Biochemist: This site on a Streptomyces transposase family protein mixes acidic and basic side chains with aromatic rings, across a loop and neighbouring helices and strands. How does an antibody Fv satisfy those polar groups while covering the nonpolar surface?

The target sequence is: MQDIDWPEDVLYRFLTIVGATVDITYLPDDSYRAHCTGCDSEVNPEHATDYDLNQRVKPWAQKHSETCRALRLPHHS

The starting Fv is: VH: QVQLQQWGAGLLKPSETLSLTCAVYGGSEGKNDGSWIRQPPGKGLEWIGEITHSGITNYNPSLKSRVTISVDTSKNQFSLKLSSVTAADTAVYYCAREEDFRSIRVLTNWGQGTLVTVSS VL: DVVMTQSPLSLPVTPGEPASISCRSSQSLVSRNGKNHLDWYLQKPGQSPQLLIYLASDRFSGVPDRFSGSGSGTDFTLKISRVEAEDVGVYYCMQLNHSPFTFGQGTKVEIK

Here is the predicted structure of the unmutated complex.
């Protein structure tokens, strides 16, 4: 099992079936964003309440992590 | 400036499906999120659920198994269906527009209300 | 569900007198953005609810400055500095931070 660095701003992380991640961050504009590191799909609602996190962002991340089979080449920084 | 008009049948028998439609006038075309709220006669308010203009729904868990909210962005309309009604579903039903106000959900405009009576 | 508890439930007032309505939530209404997601509505007799206050303390456009909201976390207050005849009706607080969105029981303000 490969260790994956946990980026500083990631609050929640979901593992895709192929080992990419769906990361939830809280952005400087006071919004939540879920982003898949495998396919670059995202959701970023305009409203940033606990309701939006729990009813839109987390469910999207969970559902996407269960179906996405995309994997990108690791990027050297 | 923004006005909501709602319509639908107001008298139902038990087990029928409640069906209401809400039209938004004077708002941003295709960008109107909406909620449904109900109020039994002489009682308080209960949130039924919401739909975004992109079709994403969230329902009150107490009603979720019987509720469907839909949107027709070409007509600036959203609708409510509540299946298997009983006398407990008798209420005034309101639609409300959800406005993106500084990244905050606000129910800024409400429809006129529709009394739905379910015969006992 | 987050329970919203208003007090009083009935509030008879003389025109020109102040009025104060309390709303308490069973859970905090502060989200990660630091804001309190609590709105106040007035339902005048025979009418739909209308928005007065959002984010606990911000007056909606066109709402007179005699209405003010305050509080944070779980305890909130709506004040009317001098009640006018047009202010009669039922006042509801509503929380918008947790599913499902929930309302207080309402406070009926009436002229005595």
């Amino acid at each position: 099992m490969q260790d994956i660095d946990w980026p500083e701003d990631v609050l929640y992380r979901f593992l895709t079936i192929v080992g990419a991640t769906v990361d939830i961050t809280y952005l400087p504009d006071d919004s939540y964003r879920a982003h898949c590191t495998g396919c670059d799909s995202e959701v970023n609602p305009e409203h940033a309440t606990d309701y939006d996190l729990n009813q839109r962002v987390k469910p999207w991340a969970q559902k996407h992590s269960e179906t996405c089979r995309a994997l990108r080449l690791p990027h050297h920084s | 400036q923004v006005q909501l008009q709602q319509w639908g049948a107001g008298l139902l028998k038990p087990s029928e499906t409640l069906s209401l439609t809400c039209a938004v006038y004077g708002g941003s075309e295709g960008k109107n999120d909406g909620s449904w709220i109900r109020q039994p006669p002489g009682k308080g308010l209960e949130w039924i659920g919401e739909i975004t203009h992109s079709g994403i729904t969230n329902y009150n868990p107490s009603l979720k198994s019987r509720v469907t909210i839909s949107v027709d962005t070409s007509k600036n309309q959203f609708s409510l269906k509540l299946s298997s009604v009983t006398a407990a579903d008798t209420a005034v039903y309101y639609c409300a527009r959800e406005e993106d106000f500084r990244s905050i959900r606000v129910l800024t405009n409400w429809g006129q209300g529709t009394l739905v009576t379910v015969s006992s | 569900d987050v329970v919203m508890t208003q007090s009083p439930l009935s509030l008879p007032v003389t025109p020109g007198e102040p009025a104060s309505i309390s709303c308490r939530s069973s859970q905090s209404l502060v989200s990660r953005n630091g804001k309190n997601h609590l709105d106040w509505y007035l339902q005048k007799p025979g009418q739909s609810p209308q928005l007065l206050i959002y984010l606990a303390s911000d007056r909606f456009s066109g709402v007179p400055d005699r209405f003010s909201g305050s509080g944070s976390g779980t305890d909130f207050t709506l004040k009317i500095s001098r009640v006018e005849a047009e202010d009669v009706g039922v006042y509801y607080c509503m929380q918008l931070n947790h599913s499902p969105f929930t309302f207080g029981q309402g406070t009926k303000v009436e002229i005595k």

Structural biologist: Every structure and affinity change here is a prediction, with no measurement behind it. H: and L: mark the antibody's heavy and light chains, each numbered sequentially; residues without a prefix belong to the target.

Biochemist: What does L:Asn97→Glu do in CDR-L3?

Structural biologist: It is expected to enhance affinity, and becomes the best design so far. Asparagine hydrogen-bonded to the side chain and backbone of Asp50. Glutamate gives up the side-chain bond, keeps the backbone bonds to Asp50 and Tyr51, adds main-chain pairing with Asp50, and reaches Thr49. Neighbouring L:His98 now bonds to Asp50. An acid beside an acid is no obvious match, so a better fit along the target's backbone may be the reason.

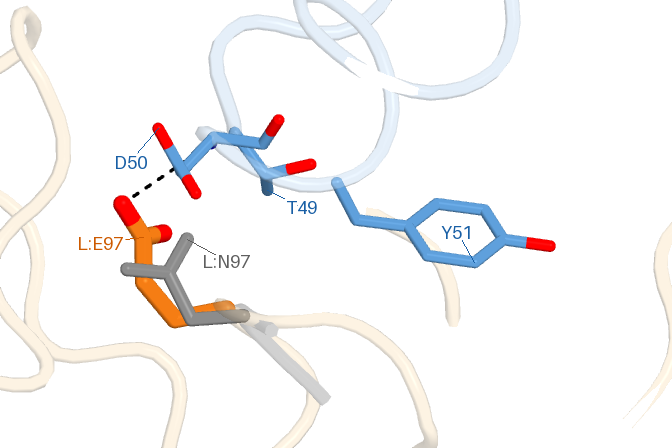
L:Asn97→Glu beside Thr49, Asp50 and Tyr51, with the old side chain gray, the new one orange and target residues blue. Only one of the repeated predictions is pictured each time, with dashes for its possible hydrogen bonds; the description keeps to bonds found in a majority of the models.

Biochemist: And L:Ser31→Ala in CDR-L1?

Structural biologist: Predicted affinity is essentially unchanged, so serine stays. It only grazed Ala48 and Thr49, and alanine rests against Thr49. The hydroxyl apparently contributes little in this pose.

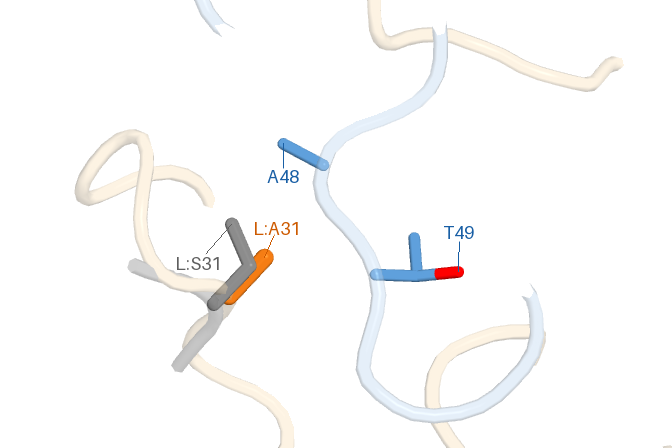
L:Ser31→Ala near Ala48 and Thr49.

Biochemist: What about H:Arg105→Leu/L:Arg32→Phe/L:Leu96→Asn?

Structural biologist: This mutant is expected to reduce affinity sharply, and is set aside. H:Arg105, in CDR-H3, lay against His47 and Tyr51 and formed a salt bridge with Asp52, which leucine cannot make. L:Arg32 covered Leu11, Tyr26 and Tyr32, while L:Leu96 hardly reached Thr49. The mutant has no reliable modelled placement, so its contacts cannot tell us which mutation matters.

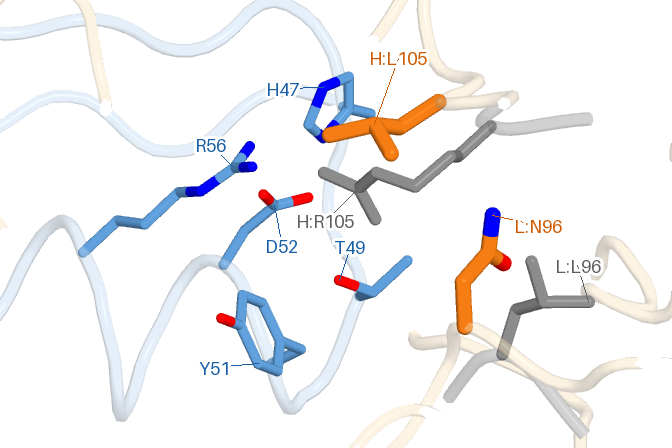
H:Arg105→Leu and L:Leu96→Asn with His47, Thr49, Tyr51, Asp52 and Arg56.

Biochemist: How does H:Thr52→Trp/H:Arg105→His/L:His98→Tyr fare?

Structural biologist: It is expected to enhance affinity, and all three mutations carry forward. In CDR-H2, threonine scarcely met Arg56, whereas tryptophan spreads over Val43, Pro45 and Arg56; nearby H:Ile56 gains Pro59 and Trp60. H:Arg105 paired with Asp52 but put positive charge near Arg56, and histidine hydrogen-bonds to both. L:Tyr98 stays against Asp50 without histidine's hydrogen bond. More buried surface and less repulsion are plausible causes, though their shares are unknown.

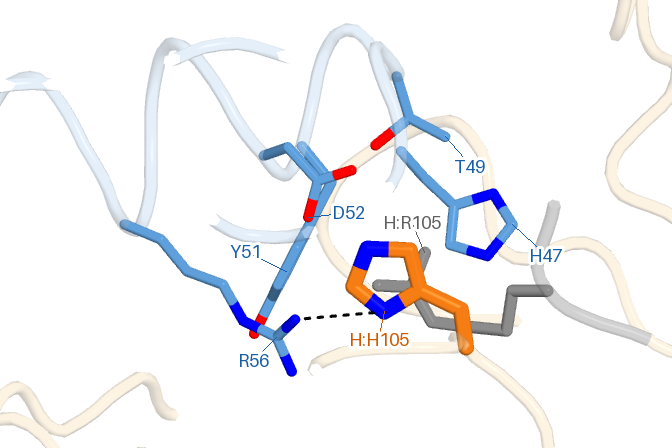
H:Arg105→His among His47, Thr49, Tyr51, Asp52 and Arg56.

Biochemist: Does H:Asn58→Thr matter, in CDR-H2?

Structural biologist: No appreciable change in affinity is expected, and asparagine is retained. Threonine loses the hydrogen bond to Tyr51 but still touches Tyr51 and Gln55 and bonds to the Gln55 backbone. That bond to Tyr51 seems dispensable.

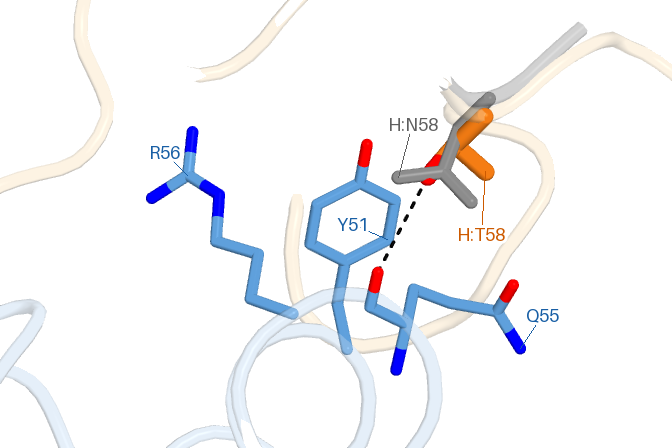
H:Asn58→Thr next to Tyr51, Gln55 and Arg56.

Biochemist: Suppose we take the reversion L:Tyr98→His alone.

Structural biologist: Affinity is expected to hold steady, so tyrosine remains. It leaned on Asp50, while histidine only skims Asp50 and Tyr51. This suggests that the earlier triple mutant owed its predicted gain mainly to the heavy-chain mutations.

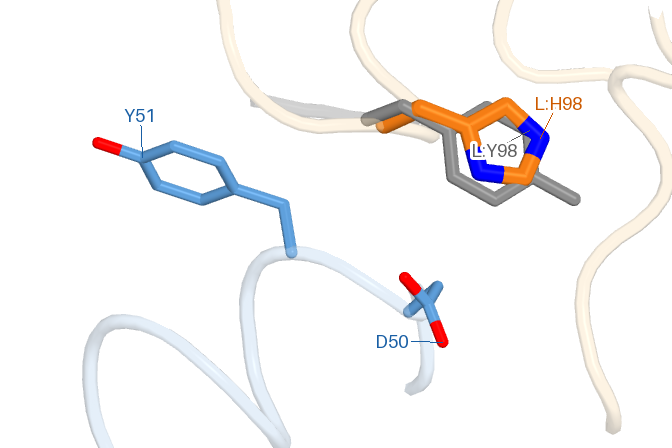
L:Tyr98→His beside Asp50 and Tyr51.

Biochemist: What happens with H:Ser103→Lys/L:His37→Tyr?

Structural biologist: The pair is expected to enhance affinity, giving a new best design so far. Lysine in CDR-H3, like the serine before it, is only marginally in touch with Glu46 and His47. In CDR-L1, tyrosine keeps histidine's packing against His47 and Thr49 and adds a hydrogen bond to His47. L:Ser31 also gains bonds to the backbone of Ala48 and Thr49, and L:Asn33 to that of Asp30. The contacts point toward a better-seated CDR-L1, but neither mutation is isolated.

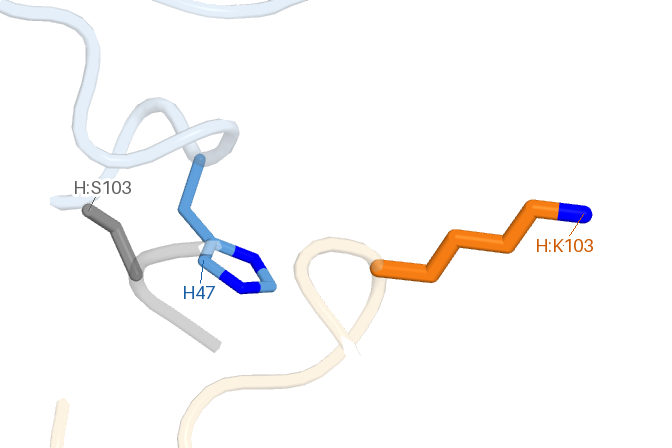
H:Ser103→Lys near His47, with the earlier binder superimposed on the new pose.

Biochemist: Next, H:His105→Arg/L:Glu97→His?

Structural biologist: That is expected to reduce affinity, and neither mutation is kept. Arginine restores the Asp52 salt bridge and bonds to Thr49, but replaces the hydrogen bond to Arg56 with a like-charge approach. L:His97 preserves glutamate's backbone bonds, while L:Ser31 loses its bonds to the target loop. Repulsion and a loosened CDR-L1 may outweigh the salt bridge.

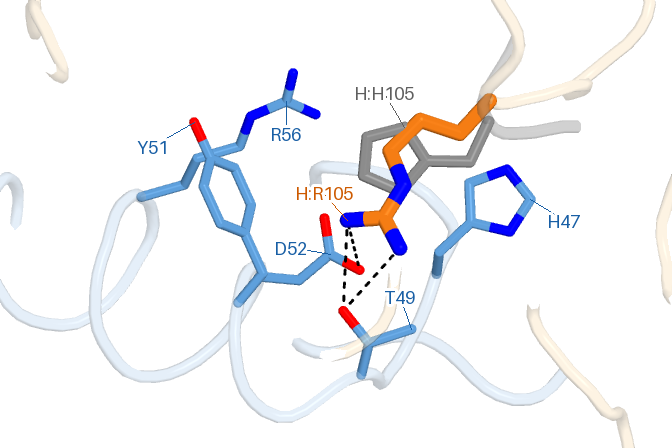
H:His105→Arg with His47, Thr49, Tyr51, Asp52 and Arg56.

Biochemist: And H:Trp52→Thr/H:Lys103→Ser/L:Glu97→His?

Structural biologist: Here the mutations are expected to reduce affinity greatly, and are dropped. Threonine touches Arg56 but leaves Val43 and Pro45 uncovered. H:Ser103 gains a backbone bond to His47. L:His97 again keeps its backbone bonds, and again L:Ser31 loses its own. Removing the broad indole is a likely cost, although the other mutations may contribute.

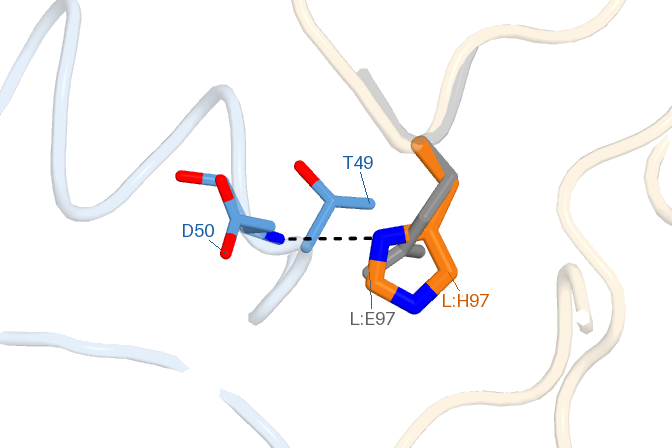
L:Glu97→His beside Thr49 and Asp50.

Biochemist: What comes of H:Ile104→Ala/L:Arg32→Gln/L:Asn33→Tyr?

Structural biologist: Expected affinity stays about level, so the best design so far stands. Either residue at H:104 just brushes His47. Glutamine gives up arginine's packing on Tyr26 and Tyr32, but L:Tyr33 takes over those rings in place of asparagine's contacts with Asp30. L:Ser31 and L:Tyr37 lose their hydrogen bonds, while H:Asp100 gains one to His47. The gains and losses seem to cancel.

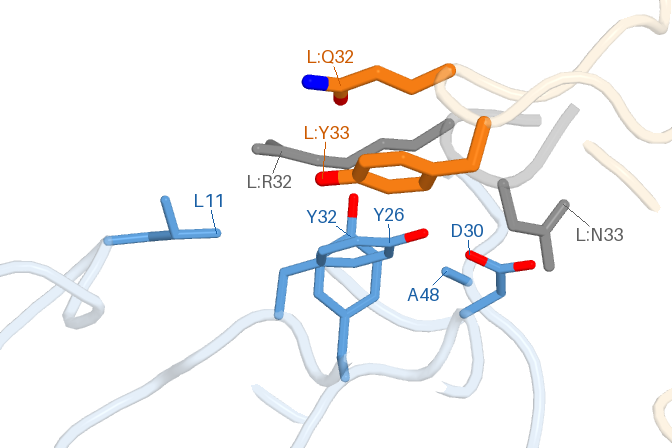
L:Asn33→Tyr and L:Arg32→Gln with Leu11, Tyr26, Asp30, Tyr32 and Ala48.

Biochemist: How about H:His105→Tyr by itself?

Structural biologist: It is expected to leave affinity much the same, and histidine stays. Tyrosine keeps the backbone bond and packing with His47 and lies against Arg56, but loses the hydrogen bonds to Asp52 and Arg56. Those bonds therefore look replaceable; an uncharged ring beside Arg56 may be what counts.

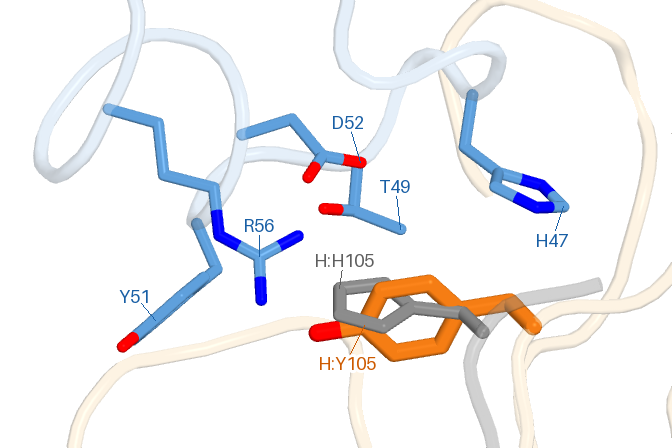
H:His105→Tyr amid His47, Thr49, Tyr51, Asp52 and Arg56.

Biochemist: What is the prediction for H:Ile56→Leu/L:Tyr37→Gly?

Structural biologist: The mutant is expected to reduce affinity and is not carried forward. Leucine still covers Pro59 and Trp60 and adds Arg56. Glycine, however, makes no lasting contact where tyrosine held His47 and Thr49, and L:Ser31 and L:Asn33 lose their bonds to the target backbone. The missing ring is the likelier cause, perhaps compounded by glycine's flexibility.

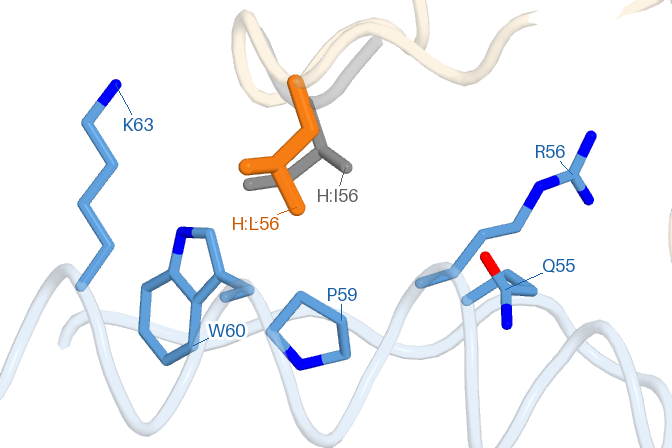
H:Ile56→Leu near Gln55, Arg56, Pro59, Trp60 and Lys63.

Biochemist: And for H:Glu50→Met/H:Asn58→Gly/H:His105→Ser?

Structural biologist: These are expected to reduce affinity by a wide margin, so they are discarded. H:Glu50, in CDR-H2, hydrogen-bonded to Tyr51 and formed a salt bridge with Arg56; methionine merely packs against them. Glycine loses Gln55 and nearly all contact with Tyr51. Serine keeps His47 but no longer bonds to Asp52 or Arg56. The helix loses polar partners together, which probably costs more than losing them singly.

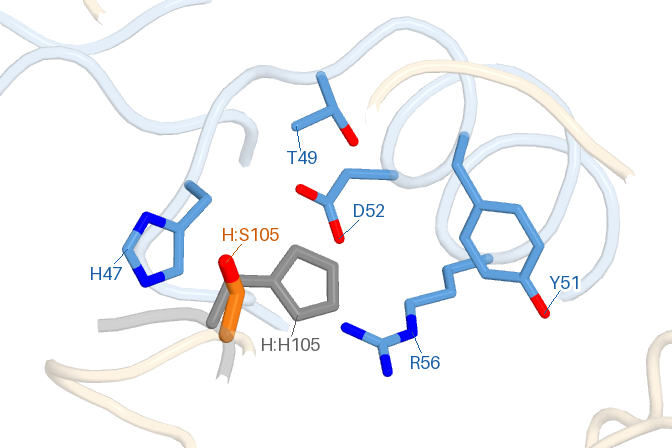
H:His105→Ser with His47, Thr49, Tyr51, Asp52 and Arg56.

Biochemist: Where does H:His105→Arg/L:Glu97→Leu land?

Structural biologist: It is expected to reduce affinity severely, and is rejected. Arginine again pairs with Asp52 while sitting near Arg56. Leucine touches Thr49, but the backbone bonds to Asp50 and Tyr51 disappear, as does the contact of framework H:Trp47 with Tyr51. The same arginine with L:His97 fared less badly, which implicates leucine. It has the same main-chain atoms, so it presumably shifts how the loop sits.

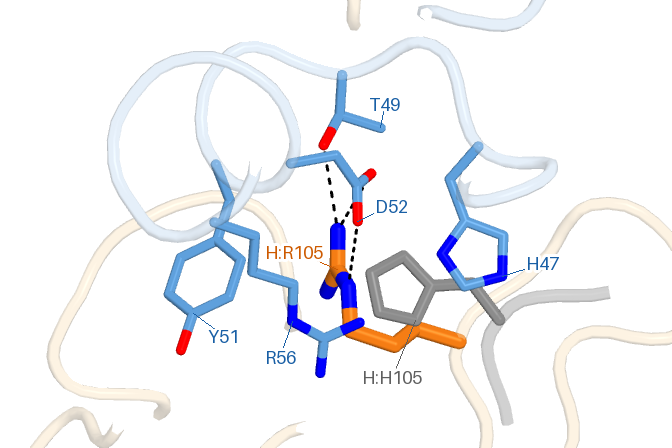
H:His105→Arg surrounded by His47, Thr49, Tyr51, Asp52 and Arg56.

Biochemist: What of L:Tyr37→Leu/L:Tyr98→Phe/L:Phe101→Leu?

Structural biologist: Together they are expected to reduce affinity, and none is adopted. L:Leu37 keeps Thr49 but loses His47. L:Phe98 still meets Asp50 and L:Leu101 still meets Tyr51, though H:Asn58 loses its bond to Tyr51. As with glycine at L:37, losing His47 contact accompanies the decline, but a smaller residue against Tyr51 could also matter.

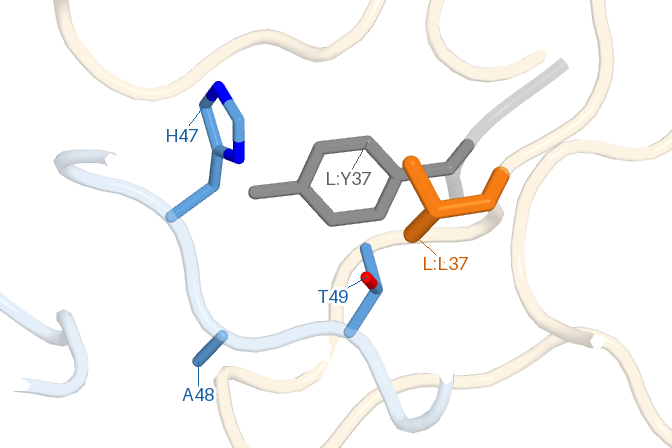
L:Tyr37→Leu beside His47, Ala48 and Thr49.

Biochemist: Does L:Asn33→Leu change anything?

Structural biologist: Little difference in affinity is expected, so asparagine stays. Leucine still touches Asp30 but loses the bond to its backbone and the contact with Ala48. L:Lys35 gains a salt bridge to Asp30, which may compensate. L:Tyr37 also loses its hydrogen bond to His47, suggesting that this bond is not essential.

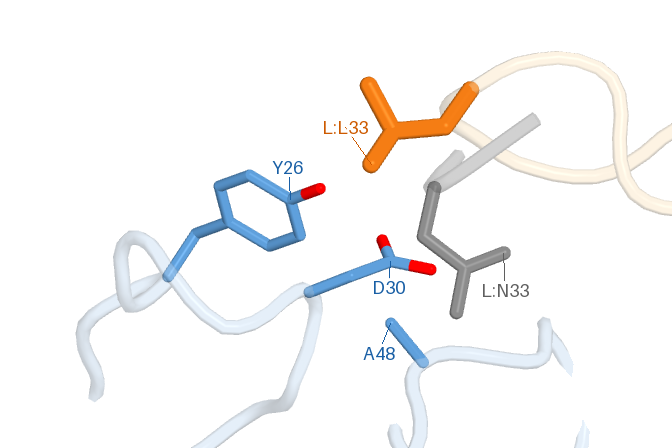
L:Asn33→Leu near Tyr26, Asp30 and Ala48.

Biochemist: And H:Asn58→Thr on the present background?

Structural biologist: Once more, affinity is expected to be about the same, and asparagine is kept. Threonine now lacks the hydrogen bonds to both Tyr51 and the Gln55 backbone, yet packs against both residues. Filling that space may matter more than bonding.

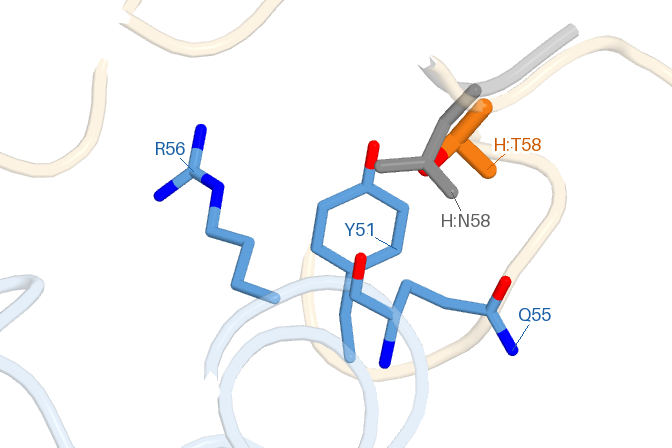
H:Asn58→Thr with Tyr51, Gln55 and Arg56.

Biochemist: Which design comes out best overall?

Structural biologist: The one carrying H:Thr52→Trp/H:Ser103→Lys/H:Arg105→His/L:His37→Tyr/L:Asn97→Glu/L:His98→Tyr. It is expected to enhance affinity greatly over the start, and its interface is modelled with confidence.

Its sequence is: VH: QVQLQQWGAGLLKPSETLSLTCAVYGGSEGKNDGSWIRQPPGKGLEWIGEIWHSGITNYNPSLKSRVTISVDTSKNQFSLKLSSVTAADTAVYYCAREEDFRKIHVLTNWGQGTLVTVSS VL: DVVMTQSPLSLPVTPGEPASISCRSSQSLVSRNGKNYLDWYLQKPGQSPQLLIYLASDRFSGVPDRFSGSGSGTDFTLKISRVEAEDVGVYYCMQLEYSPFTFGQGTKVEIK

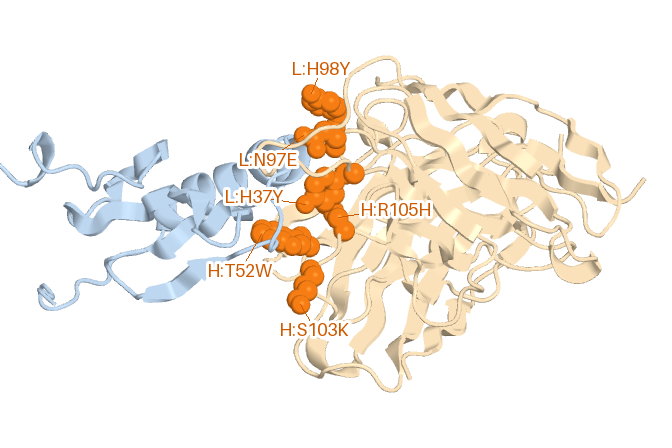
The final complex, with the target pale blue, the binder pale orange and side chains that differ from the start as orange spheres.

Biochemist: So what does this target want from a binder?

Structural biologist: The predictions favor a close fit along His47 to Arg56. Tyr51 is enclosed by H:Trp47, H:Glu50, H:Asn58, L:Ser99 and L:Phe101. Glutamate at L:97 supports backbone pairing with Asp50 and Tyr51, and tyrosine at L:37 covers His47 and Thr49. Around Arg56, they favor an acid at H:50, a large aromatic at H:52 reaching Val43 and Pro45, and histidine or tyrosine at H:105. An aliphatic residue at H:56 covers Pro59 and Trp60.

There is room for threonine at H:58, histidine at L:98 and leucine at L:33. The predictions argue against leucine at L:97, arginine at H:105 beside Arg56, shrinking H:52 or L:37, and stripping the helix of its polar partners all at once. Those warnings come from combined mutations, so they are less certain for any single position.